# Tuning an antibody Fv against an acyl carrier protein

The target is an acyl carrier protein from *Nevskia*: MTETVRDTQAQIIESLRKLLKKPATLGPTTNIVKDLQLDSLAVMDFIMSLEDQFEIVIPLDRVAEVETLGDLALVVDELRGRK

Starting Fv, with each chain numbered sequentially: VH: QVQLQQSGADLVRPGASVKLSCTASGFDIYDEYMHWVKQRPEQGLEWIGRILAVFGFLKYAPKFQDKATLTADTSSNTAYLQLSSLTSEDTAVYYCGRRLNYLSWGQGTTLTVSS VL: DIVMTQSQKLMSTSVGDRVSITCKASQIIFDSVAWYQQKPGQSPKPLIYLANTRDTGVPDRFTGSGSGTDFTLTINNVQSDDLADYFCLQHTLSDLTFGAGTKLELK

The predicted pose of the binder on its target:
């Protein structure tokens, strides 16, 4: 994991912590759907918040590949590098 | 129980600015995306933009980027749409909405821009 | 910008019929489609989200289908109360865009 990916992951975790209605333990292996019990609309709003935070567009086919916060950080960091 | 109450109809002159309000009850706008939509009979529905107050995130559709300003007052649980440099093209019904595809819509505010 | 095309501007039907209203996206959007009903003088009312999930309180005679680019709202057993405009909305992670609407009228 590169330094930029770790930074991206830390920012993602911090944002998610502020959006959750209930406290949760968050780490790179946290499963977004299963561990956080978020419905599909809540997941999409979370992804939208990352698009706004990092000023990127996250393609839906890339969202479908993501299971964990670590997976998400890799996708977001890649997209940040392209802009 | 969830409701979005919008400000009343407004009549304004060209060149002025107006600030439309949308007050939420049954949820807190602080950590929810609030959206604004414009409706004209000939042009249909147009998304203006969204705001997420907890982070201060704003996103505007390109055609509204120089026309609209979205703000939120979390203490009054109210979202605002400010429209500047008004022209007849801004005559429309304006809706606020909660979340994307599960939108709770306000009742709409009719804005008329006339000499 | 993702364009949502509703090719039918006006559809005439009879009570009890089955009606299908279509919406085509200009690119693949998977299941990121919502459907709204708007009656004269009222704000839009949500019917369907994520292509096929009914909103709370929506009668099961309203069904959504499709994926990718081609989406359909089907109204089974049309009622007189279904006289309205019907809009699709793409709700991908970028901008939101609406179809131009399909007006459903009863004969």
């Amino acid at each position: 994991m590169t330094e930029t990916v770790r930074d991206t992951q830390a920012q993602i975790i911090e944002s998610l912590r502020k959006l959750l209605k209930k406290p949760a333990t968050l780490g790179p292996t946290t499963n977004i759907v299963k561990d956080l019990q978020l419905d599909s609309l809540a997941v999409m709003d979370f992804i939208m918040s990352l698009e706004d935070q990092f000023e990127i567009v996250i393609p839906l086919d890339r969202v479908a590949e993501v299971e964990t916060l670590g997976d998400l950080a890799l996708v977001v960091d890649e997209l940040r590098g392209r802009k | 129980q969830v409701q979005l109450q919008q400000s009343g109809a407004d009549l304004v002159r060209p060149g002025a600015s107006v600030k439309l309000s949308c007050t939420a009850s049954g949820f807190d706008i602080y950590d929810e995306y609030m959206h604004w939509v414009k409706q004209r009979p000939e042009q249909g529905l147009e998304w203006i933009g969204r705001i997420l107050a907890v982070f201060g995130f704003l996103k505007y559709a390109p055609k509204f980027q120089d026309k609209a300003t979205l703000t939120a007052d979390t203490s009054s649980n109210t979202a605002y749409l400010q429209l500047s440099s008004l022209t007849s093209e801004d005559t429309a019904v304006y809706y606020c909405g909660r979340r994307l595809n599960y939108l709770s819509w306000g009742q709409g505010t009719t804005l008329t821009v006339s000499s | 910008d993702i364009v949502m095309t509703q090719s039918q501007k006006l559809m005439s039907t009879s009570v009890g019929d089955r009606v299908s209203i279509t919406c085509k996206a200009s690119q693949i959007i998977f299941d990121s489609v919502a459907w709204y009903q708007q009656k004269p003088g009222q704000s839009p009312k949500p019917l369907i989200y994520l292509a096929n999930t009914r909103d709370t309180g929506v009668p099961d005679r309203f069904t959504g289908s499709g994926s990718g680019t081609d989406f359909t709202l089907t109204i089974n057993n049309v009622q007189s109360d279904d006289l309205a405009d019907y809009f699709c909305l793409q709700h991908t992670l970028s901008d939101l865009t609406f179809g131009a609407g399909t007006k459903l009228e009863l004969k």

All structures and binding effects described here are computed predictions, and none is a measurement.

## Step 1

Q: VH D31 (CDR-H1) forms a salt bridge with target K21, and VH L52 (CDR-H2) grazes target L19 and S49. What do D31->I and L52->W do?

A: The pair is predicted to impair binding, so the starting design remains the incumbent. W52 rests against target L19, D45, F46 and S49, but I31 cannot bridge to K21, and VH Y33 loses a hydrogen bond to the target M48 backbone. These losses may outweigh the added surface.

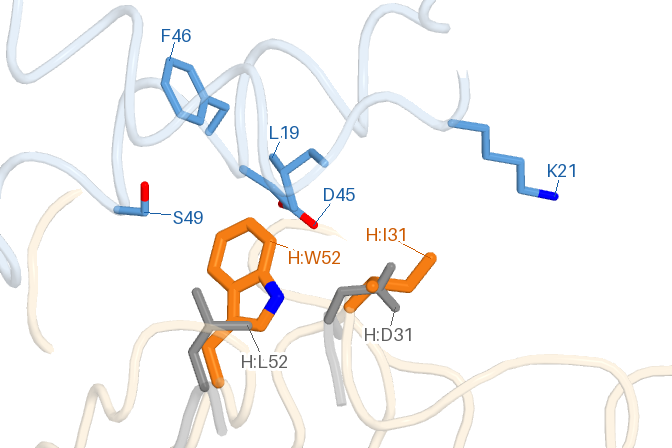
VH L52->W and D31->I near target L19, K21, D45, F46 and S49, with old side chains gray, new ones orange and target residues blue. Throughout, dashed lines are the polar contacts of just the one model drawn; the text counts only contacts that most of the models share.

## Step 2

Q: VH Y33 (CDR-H1) lies against target M48 and S49, hydrogen-bonding to their backbone and to D52. VH F55 (CDR-H2) covers target S15, K18 and L19. How do Y33->D and F55->L fare?

A: The variant scores far below the incumbent and cannot be placed reliably. Swapping a well-connected ring for a negative charge near target D52 is a plausible cause, though neither mutation is isolated.

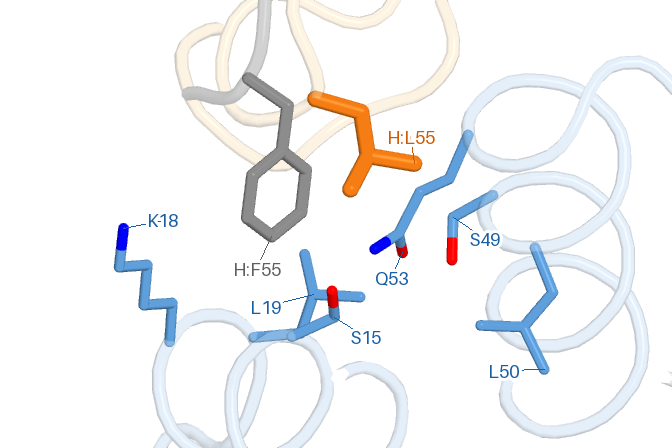
VH F55->L, overlaid on the earlier pose, near target S15, K18 and L19.

## Step 3

Q: VH F57 (CDR-H2) contacts target S49, D52 and Q53, while VL I29 (CDR-L1) brushes target L60. What follows from F57->L with I29->V?

A: This is a better predicted binder and becomes the incumbent. Both smaller residues keep their partners. In CDR-H3, VH L100 gains target M44, and VH N101 meets target L41 as VH R99 leaves it. The trimming may let the interface settle, but the credit cannot be divided.

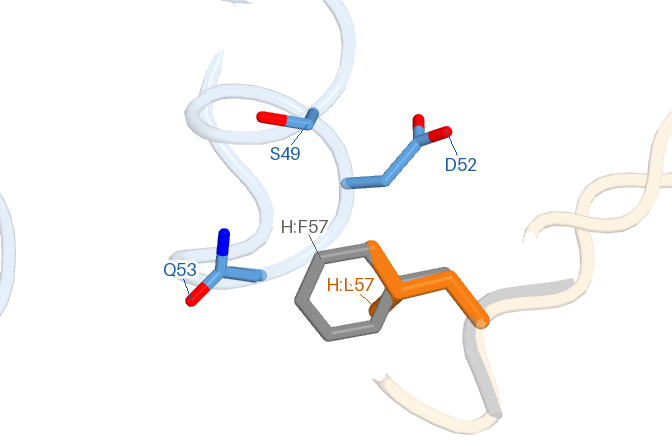
VH F57->L beside target S49, D52 and Q53.

## Step 4

Q: VH F55 sits on the target helix bearing S15, K18 and L19, and VH L100 touches target M44 and M48. What about F55->H with L100->Y?

A: Together they are predicted to impair binding severely. Both keep their neighbors, and H55 adds a hydrogen bond to the target S15 backbone. However, three contacts disappear, suggesting a disturbed fit: VH E32 with target K21, VH Y33 with the target M48 backbone, and VL L50 with target L41.

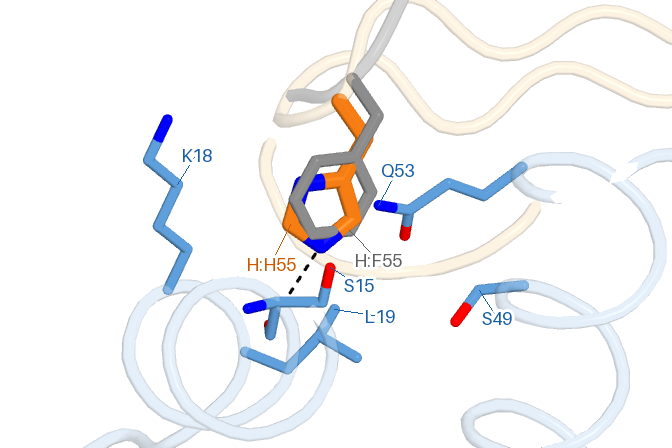
VH F55->H near target S15, K18 and L19.

## Step 5

Q: What does VH L100->Y do alone, replacing the leucine against target M44 and M48?

A: It scores below the incumbent. Y100 finds no consistent partner, VH N101 leaves target L41, and the salt bridges from VH E32 to target K21 and VH R99 to target D39 break. Leucine probably fits the methionines better than a bulkier, more polar ring.

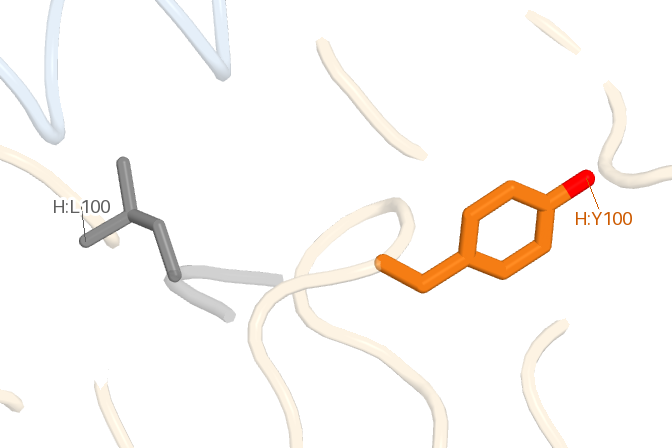
VH L100->Y, with the old binder overlaid on the new pose and no target residue in range.

## Step 6

Q: In CDR-H2, VH L57 meets target S49, D52 and Q53, and VH K59 skims D52. How do L57->I and K59->I compare?

A: The result is a much poorer predicted binder, with no dependable placement. Isoleucine's branching near the backbone may fit badly at 57, or the positive charge near target D52 may be missed.

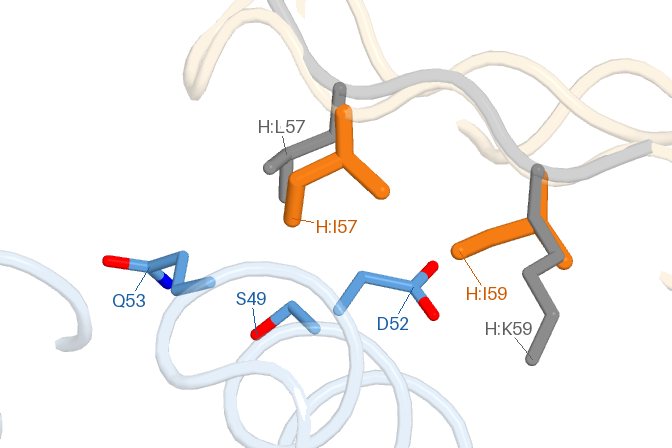
VH L57->I and K59->I, overlaid on the earlier pose, near target S49, D52 and Q53.

## Step 7

Q: VL S32 (CDR-L1) only just reaches target M44 and L60. What does S32->R change?

A: Predicted binding is about the same, and the incumbent stays. R32 leans on target M44 while VL F30 loses target D61, perhaps an even trade.

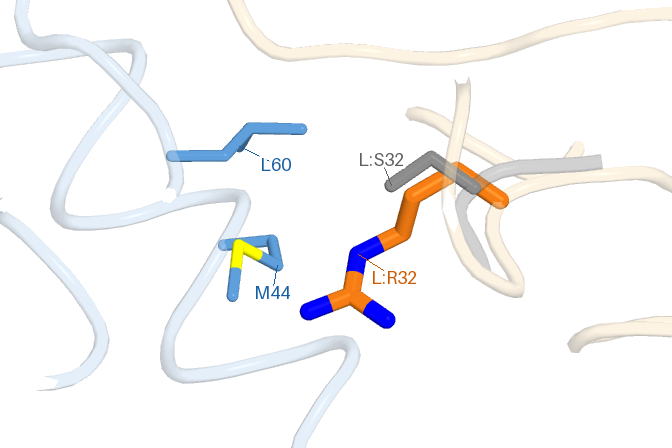
VL S32->R near target M44 and L60.

## Step 8

Q: VH D31 pairs with target K21, and VH K59 lies at the edge of target D52. What happens with D31->E and K59->E?

A: The design scores far below the incumbent, and its position on the target is uncertain. D31->E preserves charge, whereas K59->E reverses it beside an aspartate. Repulsion is therefore a likely explanation, although neither mutation is tested alone.

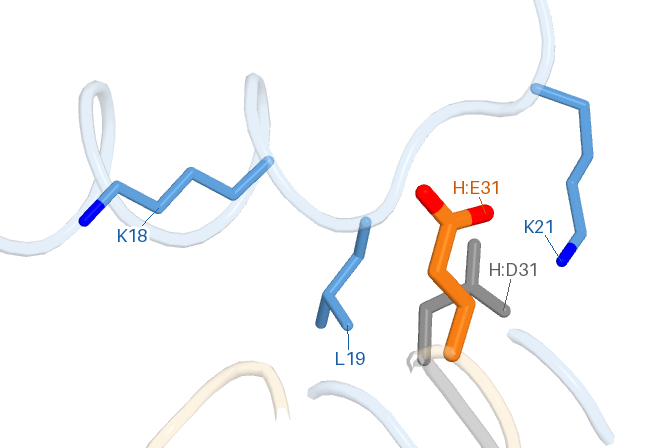
VH D31->E, overlaid on the earlier pose, near target K18, L19 and K21.

## Step 9

Q: VH R99 (CDR-H3) forms salt bridges with target D39, in a loop, and D45, in a helix. What is the effect of R99->Q?

A: It is predicted to impair binding greatly. The Fv adopts another pose, with Q99 hydrogen-bonded to target E67. Neutral glutamine apparently cannot hold the two aspartates as arginine does.

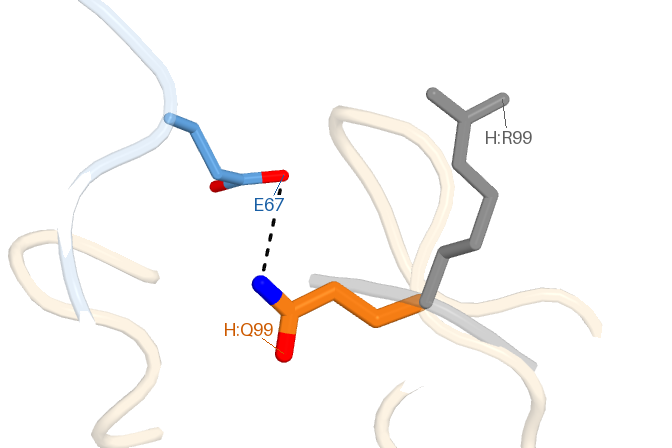
VH R99->Q near target E67, with the old binder overlaid on the new pose.

## Step 10

Q: VH Y33 contacts target D45, M48, S49 and D52. VH R50 (CDR-H2) touches target M48 and forms a salt bridge with D52. Where do Y33->S and R50->Y lead?

A: They yield a far poorer predicted binder that lacks a trustworthy pose. Serine is probably too short to replace the ring, and tyrosine lacks arginine's charge, so both bonds to target D52 are at risk.

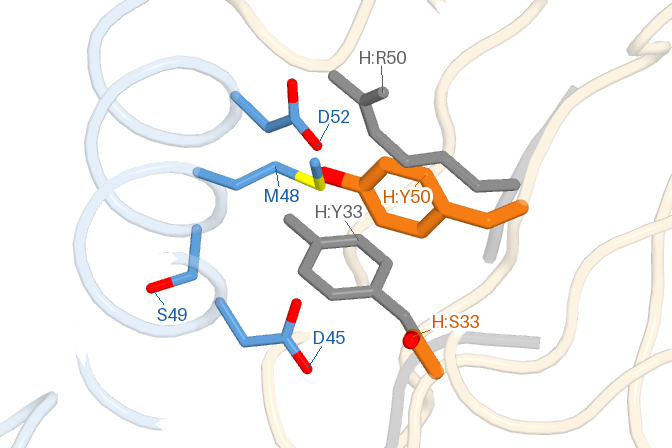
VH Y33->S and R50->Y, overlaid on the earlier pose, near target D45, M48, S49 and D52.

## Step 11

Q: VL L93 (CDR-L3) nestles among target M44, I47, E51 and L60. How does L93->Y fare?

A: It scores below the incumbent. Y93 additionally reaches target M48, I58 and V63 and hydrogen-bonds to the backbone of I58 and L60, yet VH R99 loses target D39. Accommodating the ring may cost that salt bridge.

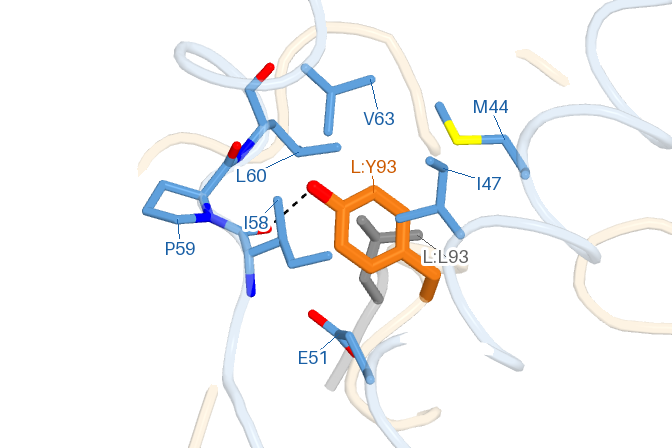
VL L93->Y among target M44, I47, E51, I58, L60 and V63.

## Step 12

Q: What does VH R99->N do at the position bridging target D39 and D45?

A: Again the variant is a much poorer predicted binder. The pose changes, and N99 has no lasting partner. Both neutral amides give this result, suggesting that arginine's charge and reach matter.

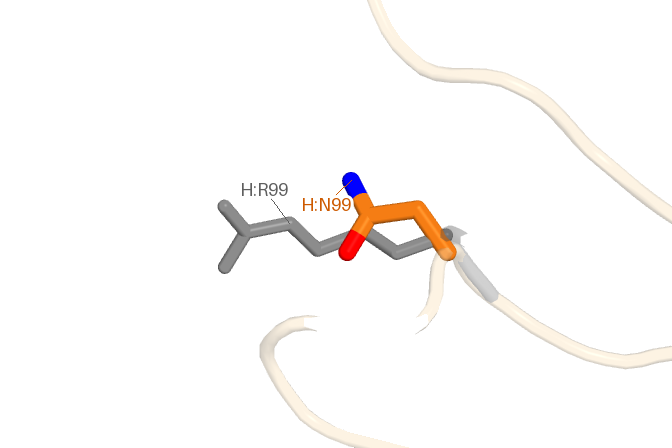
VH R99->N, with the old binder overlaid on the new pose and no target residue in range.

## Step 13

Q: The framework residue VL Y49 rests against target L41. What comes of Y49->D?

A: This single mutation scores far below the incumbent, leaving the binding mode unresolved. Aspartate offers little nonpolar surface to a leucine, and acidic target residues nearby may repel it.

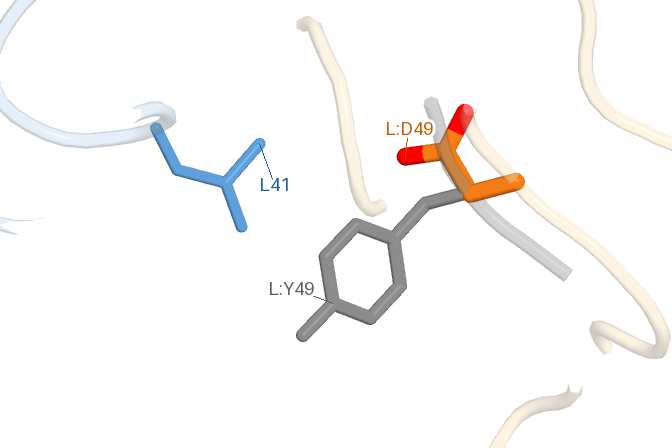
VL Y49->D beside target L41.

## Step 14

Q: VH F55 lies across target S15, K18 and L19. What does F55->Q do?

A: It is predicted to improve binding and joins the incumbent. Q55 touches and hydrogen-bonds to target S15, while VH L52 closes onto target L19. A flexible polar side chain seems to suit the serine while a neighbor takes over the nonpolar contact.

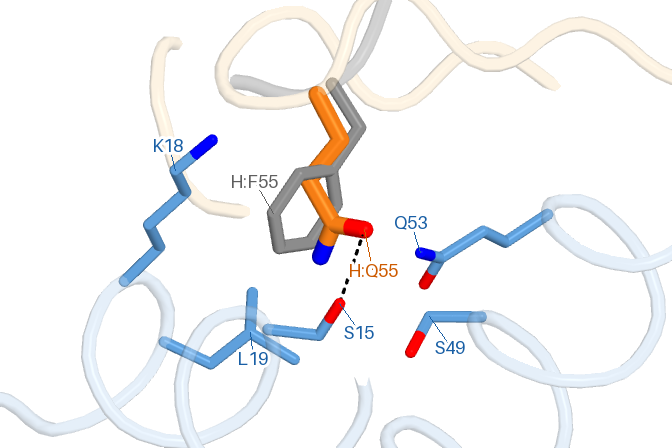
VH F55->Q near target S15, K18 and L19.

## Step 15

Q: With VH Q55 now present, what does VL S32->R do to the serine grazing target M44 and L60?

A: This time the variant scores below the incumbent. R32 forms a salt bridge with target E51 and a hydrogen bond to the target I58 backbone, while VL F30 again loses target D61. The contacts do not clearly explain the difference from step 7.

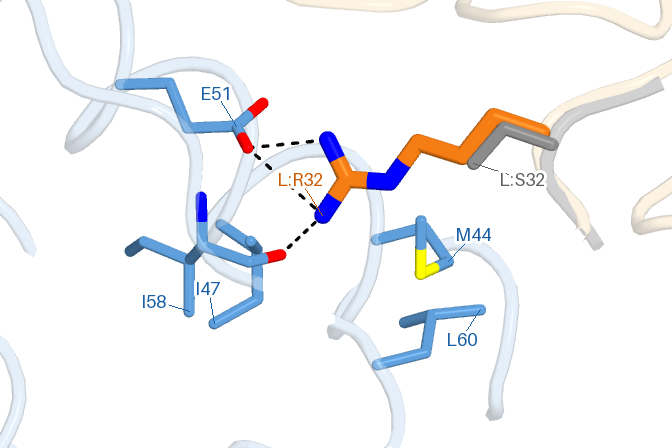
VL S32->R near target M44, E51, I58 and L60, with the old binder overlaid on the new pose.

## Step 16

Q: VH V54 (CDR-H2) contacts target K18, and VL L93 meets target M44, I47, E51 and L60. What do V54->D and L93->S do?

A: They are predicted to impair binding sharply. VH D54 only skims target K18, forming no salt bridge, and VL S93 merely brushes target E51. VH Q55 gains K18, but VH L52 loses target L19. Lost nonpolar contact at either site could be responsible.

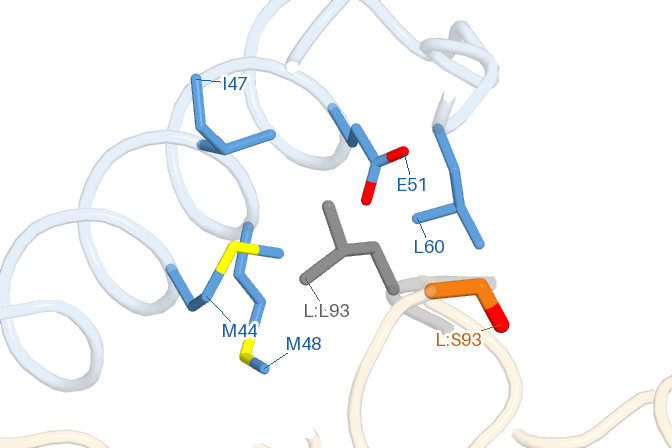
VL L93->S near target M44, I47, E51 and L60.

## What this target wants

The best design carries VH F57->L, VL I29->V and VH F55->Q. It is a better predicted binder than the start, with a moderately confident modelled interface.

Final sequence: VH: QVQLQQSGADLVRPGASVKLSCTASGFDIYDEYMHWVKQRPEQGLEWIGRILAVQGLLKYAPKFQDKATLTADTSSNTAYLQLSSLTSEDTAVYYCGRRLNYLSWGQGTTLTVSS VL: DIVMTQSQKLMSTSVGDRVSITCKASQIVFDSVAWYQQKPGQSPKPLIYLANTRDTGVPDRFTGSGSGTDFTLTINNVQSDDLADYFCLQHTLSDLTFGAGTKLELK

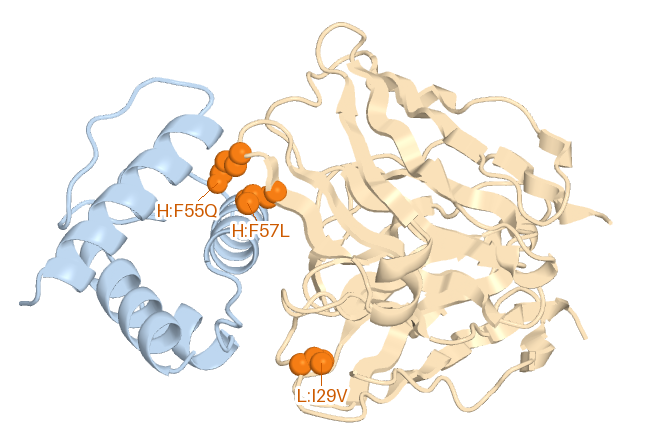
The final complex, with the target pale blue, the binder pale orange and side chains that differ from the start as orange spheres.

The predictions favor arginine at VH 99 against target D39 and D45, and tyrosine at VL 49 against target L41. They favor leucine over tyrosine at VH 100 and VL 93, facing the nonpolar patch of target M44, I47, M48 and L60. Glutamine at VH 55 suits target S15.

Evidence from paired mutations is less specific. It supports keeping VH Y33 and R50 around target M48 and D52, VH L57 and K59 near D52, and VH D31 opposite target K21, which VH E32 also engages.

The predictions argue against neutralizing VH R99, placing acids near the target's aspartates or L41, and enlarging side chains just to add contacts. Those gains repeatedly coincide with losses elsewhere.